The target is a STAS/SEC14 domain-containing protein from Thalassomonas, possibly just one domain of it. The site is a helical surface that mixes hydrophobic side chains with acidic and basic ones.

Target sequence: MPYFCTWEAKGVYLRFSGVVTLAEVTESDDAMYEDPRFADIDYFIWDASKVTSLSLSDTQVDITAVRDMRVSLKKDRLKCAFIATEQRLIKQLEQYLEKTKALKICWQMALFQDIDRARQWLSE

The binder is a 121-residue nanobody (VHH), numbered sequentially along the chain instead of by an antibody scheme.

Starting design: QVQLQESGGGLEQPGGSLRLSCATSGVTGFLYSMGWYRQAPGKQRELVATFRLFKPIEYADFVEGRFTISRDNAKNTVYLQMNGLRPEDTAVYYCHAGFLDLRRPKLDHYWGQGTQVTVSS

All structures and binding effects described here are computed predictions, not measurements.

In the starting model, the binder's CDR1 rests F30 on target V66 and sets Y32 against target T59 and D62. From CDR2, F54 lies on target D62, K99, A102 and L103. CDR3 places L100 on target I63 and V66, L102 on target V66 and R67, P105 on target L22, T26 and I63, and L107 on target T59. Each variant is made from the incumbent, the best design so far, and compared with it.

The first variant combines F30I in CDR1 with K106I in CDR3 and is far inferior by the score. Before the change, binder F30 lies on target V66 and binder K106 only grazes target I63. Afterwards the nanobody cannot be placed reliably. Isoleucine may be a poor substitute for the flat ring, but the two mutations cannot be judged separately.

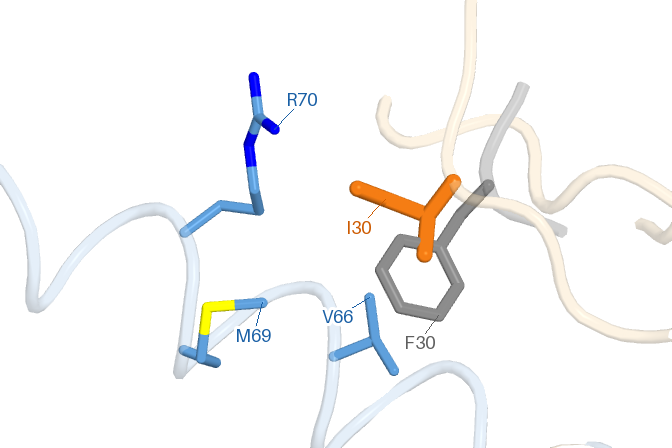
F30I near target V66, M69 and R70, with the old side chain in gray, the new one in orange and target residues in blue. These views use one predicted model apiece and draw its polar contacts as dashes; a bond that most other predictions lack is treated as absent in the text.

F99Y, in CDR3, is predicted to bind more tightly and becomes the incumbent. Neither ring makes steady contact with the target, although binder F30 now also reaches target M69. The added hydroxyl may act indirectly through the arrangement of the loops.

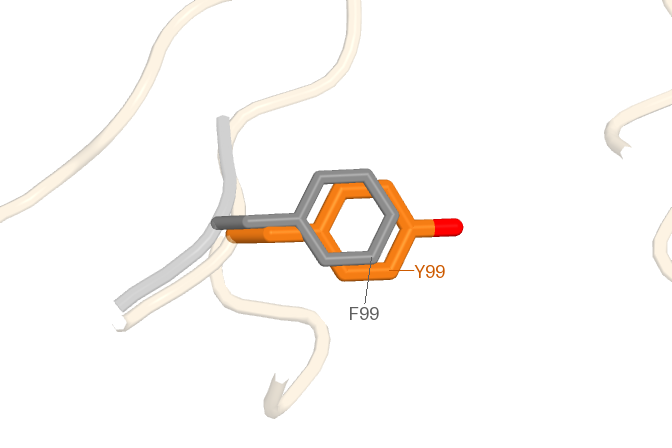
F99Y, with no target residue close enough to draw.

Pairing L31G in CDR1 with E58K in CDR2 gives weaker predicted binding. Neither position holds a contact before or after, yet binder Y32 stops packing against target T59, and binder P105 leaves target L22. Glycine could loosen CDR1, though the charge reversal may also matter.

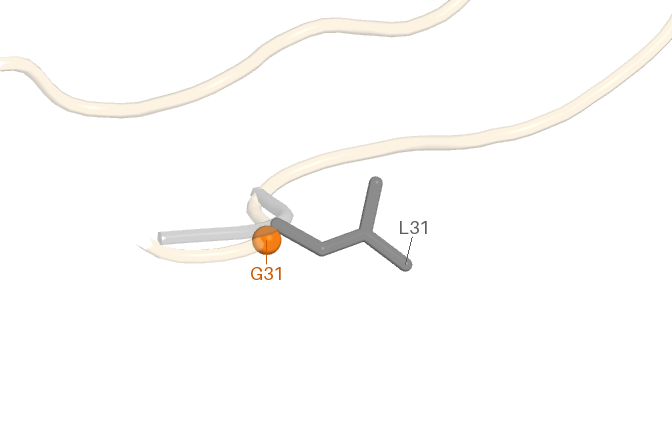
L31G, with no target residue within drawing range.

Y32R, in CDR1, is inferior by the score. The tyrosine both packs against and hydrogen-bonds to target T59 and D62. Arginine keeps a hydrogen bond to T59 and forms salt bridges with target D58 and D62, as binder R52 now does too. Binder L100 shifts from target V66 to D62, while binder P105 and L107 lose target L22 and T59, respectively. The new charge pairs apparently do not repay the lost packing.

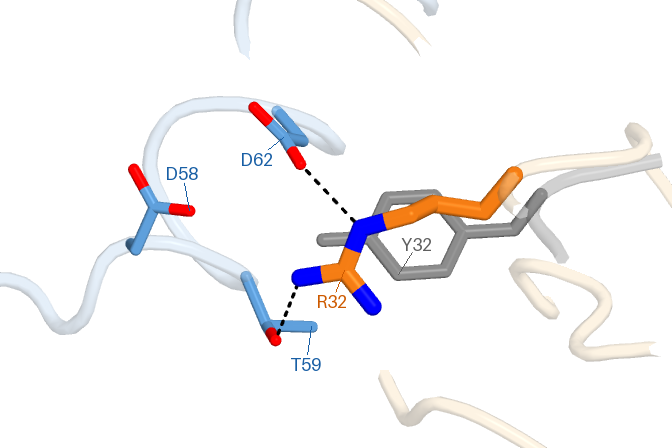
Y32R beside target D58, T59 and D62.

With Y32L in CDR1 and L100F in CDR3, the nanobody is predicted to bind far more weakly. No dependable pose remains. Leucine cannot make the tyrosine's side-chain hydrogen bonds to target T59 and D62, and phenylalanine may be too bulky for the spot on target I63 and V66. Either could be responsible.

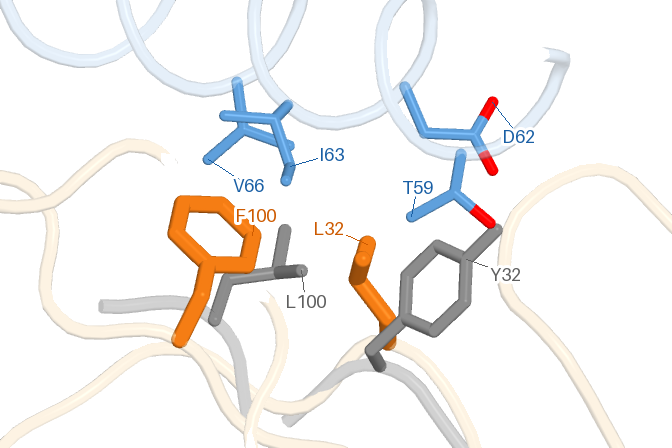
Y32L and L100F with target T59, D62, I63 and V66.

Y32N with L100I, at the same two positions, is far inferior by the score. Binder N32 still hydrogen-bonds to target D62 but loses the ring's packing and the bond to target T59. Binder I100 covers target I63 and V66 as leucine did. Binder K55 gains a salt bridge to target D58, but binder L102 no longer packs against target V66 and R67, and binder P105 loses target L22. The smaller residue at 32 or the earlier branching at 100 may unseat CDR3.

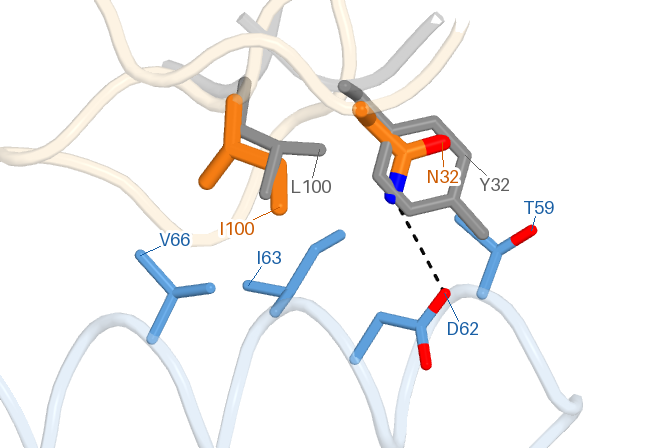
Y32N and L100I with target T59, D62, I63 and V66.

Two CDR3 mutations, L100F and P105D, together weaken predicted binding greatly. In the incumbent, these positions cover target I63, V66 and L22, whereas the variant has no trustworthy placement. Aspartate brings a charge to a hydrophobic patch, which is usually costly, but the larger residue at 100 is also a suspect.

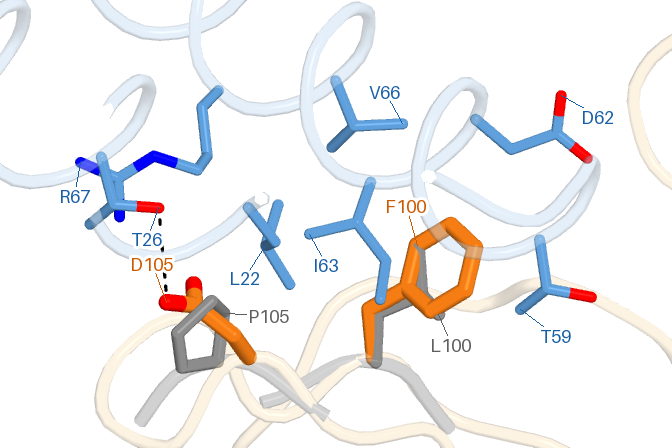
L100F and P105D among target L22, T26, I63, V66 and neighboring residues.

L102T, in CDR3, is far inferior by the score. The leucine lies across target V66, R67 and R70, and its backbone hydrogen-bonds to R67. Threonine retains only the R70 contact, while binder P105 and L107 lose target I63 and T59, respectively. This single mutation suggests that a long nonpolar side chain here anchors much of the loop.

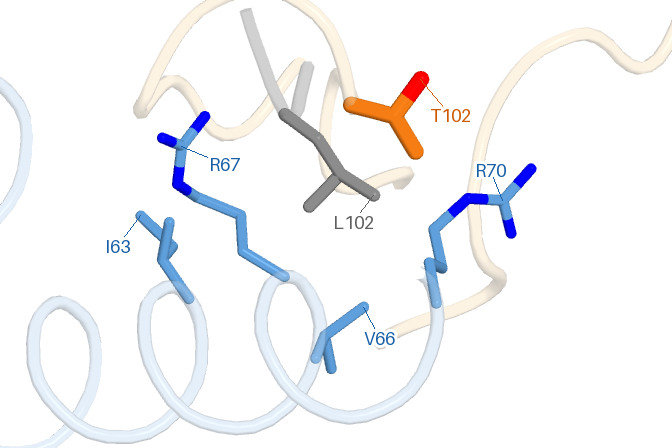
L102T near target I63, V66, R67 and R70.

The variant carrying R103D and H109D, both in CDR3, is predicted to bind more tightly, and it takes over as the incumbent. Binder R103 has no steady partner, whereas D103 forms a salt bridge with target R70. Position 109 makes no lasting contact in either form. An acid plausibly suits the nearby target arginines, though this pair alone cannot assign the credit.

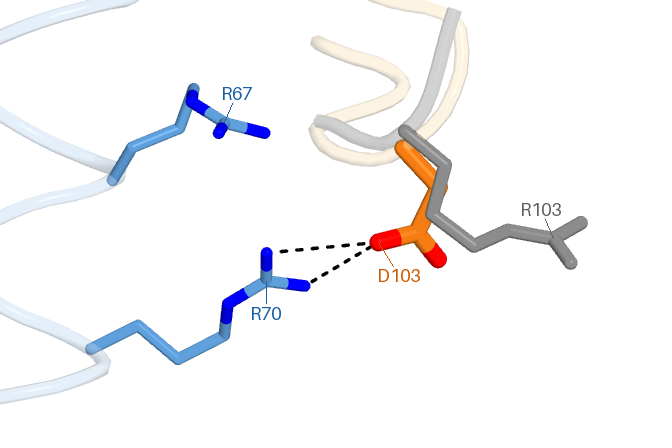
R103D near target R67 and R70.

S33L, in CDR1, leaves predicted binding about the same, so the incumbent stays. Neither serine nor leucine engages the target steadily, and the extra hydrophobic bulk seems to find no use.

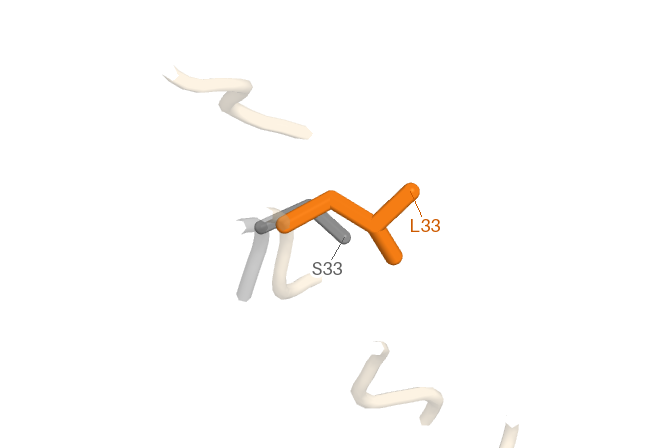
S33L, with no target residue near enough to show.

Combining L100R and P105M in CDR3 makes the design far inferior by the score. The original residues cover target I63, V66, L22 and T26, and the variant has no reliable pose. Arginine would put a charge against nonpolar side chains, while methionine removes proline's backbone constraint. Their effects are not separable.

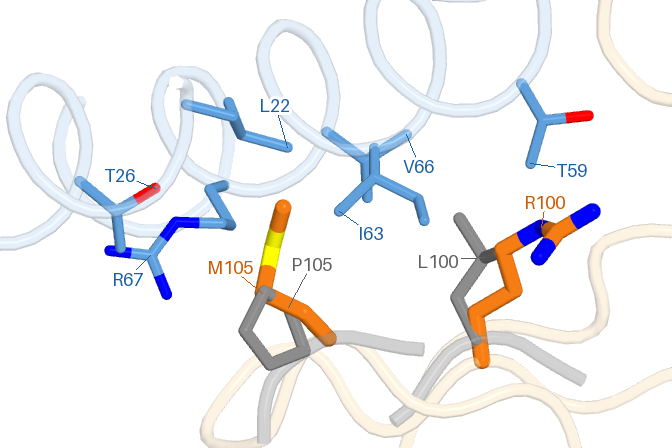
L100R and P105M among target L22, T26, I63, V66 and neighboring residues.

D103R restores the original CDR3 arginine and is predicted to bind more weakly. The salt bridge to target R70 disappears, and no steady contact replaces it. Because binder D109 is still present, this variant isolates position 103 and supports a preference for aspartate over arginine there.

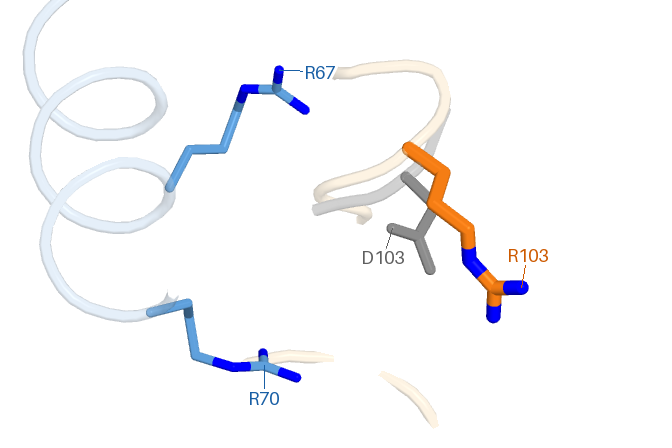
D103R near target R67 and R70.

F30Y in CDR1 together with P105V in CDR3 is superior by the score, making this the new incumbent. Binder Y30 covers target V66 and M69 just as phenylalanine did. Binder V105 keeps proline's contacts with target L22 and T26 but exchanges target I63 for R67. Both mutations preserve the general character of the side chain, and the gain could come from either.

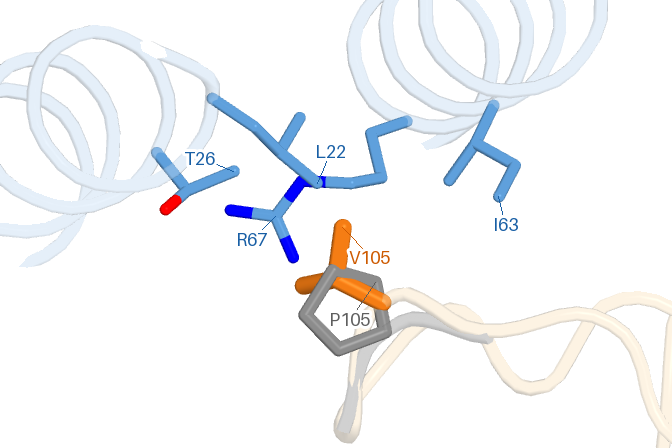
P105V with target L22, T26, I63 and R67.

For F54E in CDR2 with K106M in CDR3, predicted binding is much weaker. Binder F54 spans target D62, K99, A102 and L103, but glutamate touches only A102, and binder R52 loses the salt bridge to target D62 that it has in the incumbent. Position 106 brushes target I63 either way. Replacing the ring with an acid near D62 is the likelier cause, although it is not tested alone.

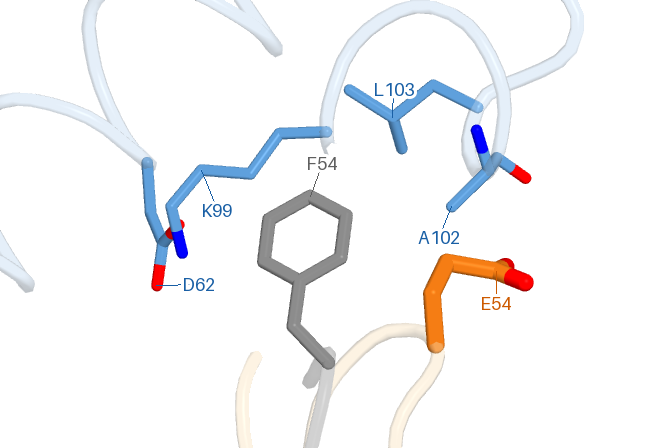
F54E with target D62, K99, A102 and L103.

Y32H in CDR1 plus L53H in CDR2 is far inferior by the score. Binder H32 keeps the packing and hydrogen bond with target D62 but loses target T59. Position 53 swaps faint contacts with target D62 and V66 for one with target L103. Binder K55 pairs with target D58, while binder R52 loses target D62 and binder V105 loses target R67. Histidine may be too short to bridge both of tyrosine's partners, though L53H could contribute.

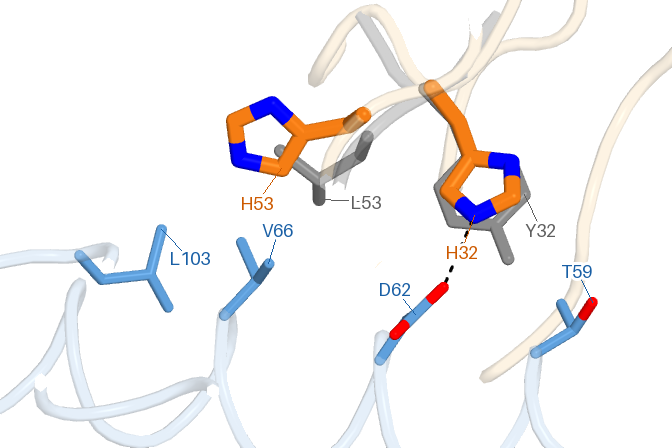
Y32H and L53H with target T59, D62, V66 and L103.

The best design overall carries F30Y, F99Y, R103D, P105V and H109D. It is predicted to bind far more tightly than the starting design, and its interface is modelled with confidence.

Final design: QVQLQESGGGLEQPGGSLRLSCATSGVTGYLYSMGWYRQAPGKQRELVATFRLFKPIEYADFVEGRFTISRDNAKNTVYLQMNGLRPEDTAVYYCHAGYLDLDRVKLDDYWGQGTQVTVSS

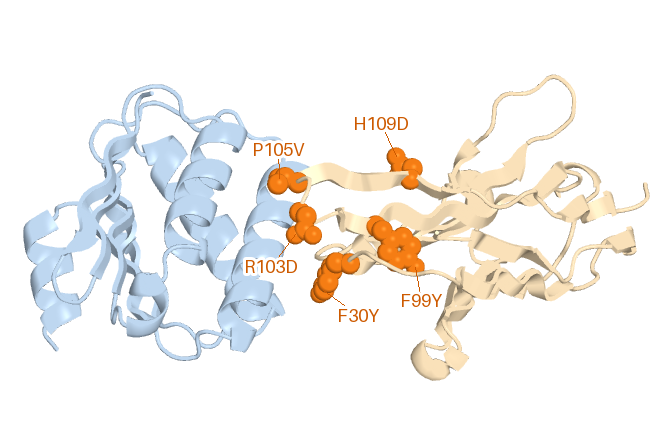
The final complex, with the target in pale blue, the binder in pale orange and side chains that differ from the start as orange spheres.

For this target, the predictions favor a hydrophobic center with charge pairs around it. In CDR3, binder L102 is the best-supported anchor, covering target V66, R67 and R70. It works alongside L100 on target I63 and V66, a compact nonpolar residue such as V105 on target L22, T26 and R67, and L107 on target T59. Three binder aromatics complete the packing: Y30 on target V66 and M69, F54 on target D62, K99, A102 and L103, and Y32, whose ring and hydrogen bonds engage both target T59 and D62. Binder D103 pairs with target R70, and binder R52 with target D58 and D62. Tyrosine is also favored over phenylalanine at binder position 99, despite having no steady contact.

The predictions argue against a small polar residue at binder position 102, arginine at 103, and trading the packing of Y32 for salt bridges. Replacing L100 or F54, putting isoleucine at 30 or introducing a charge at 105 also looks risky, although that evidence comes only from paired mutations.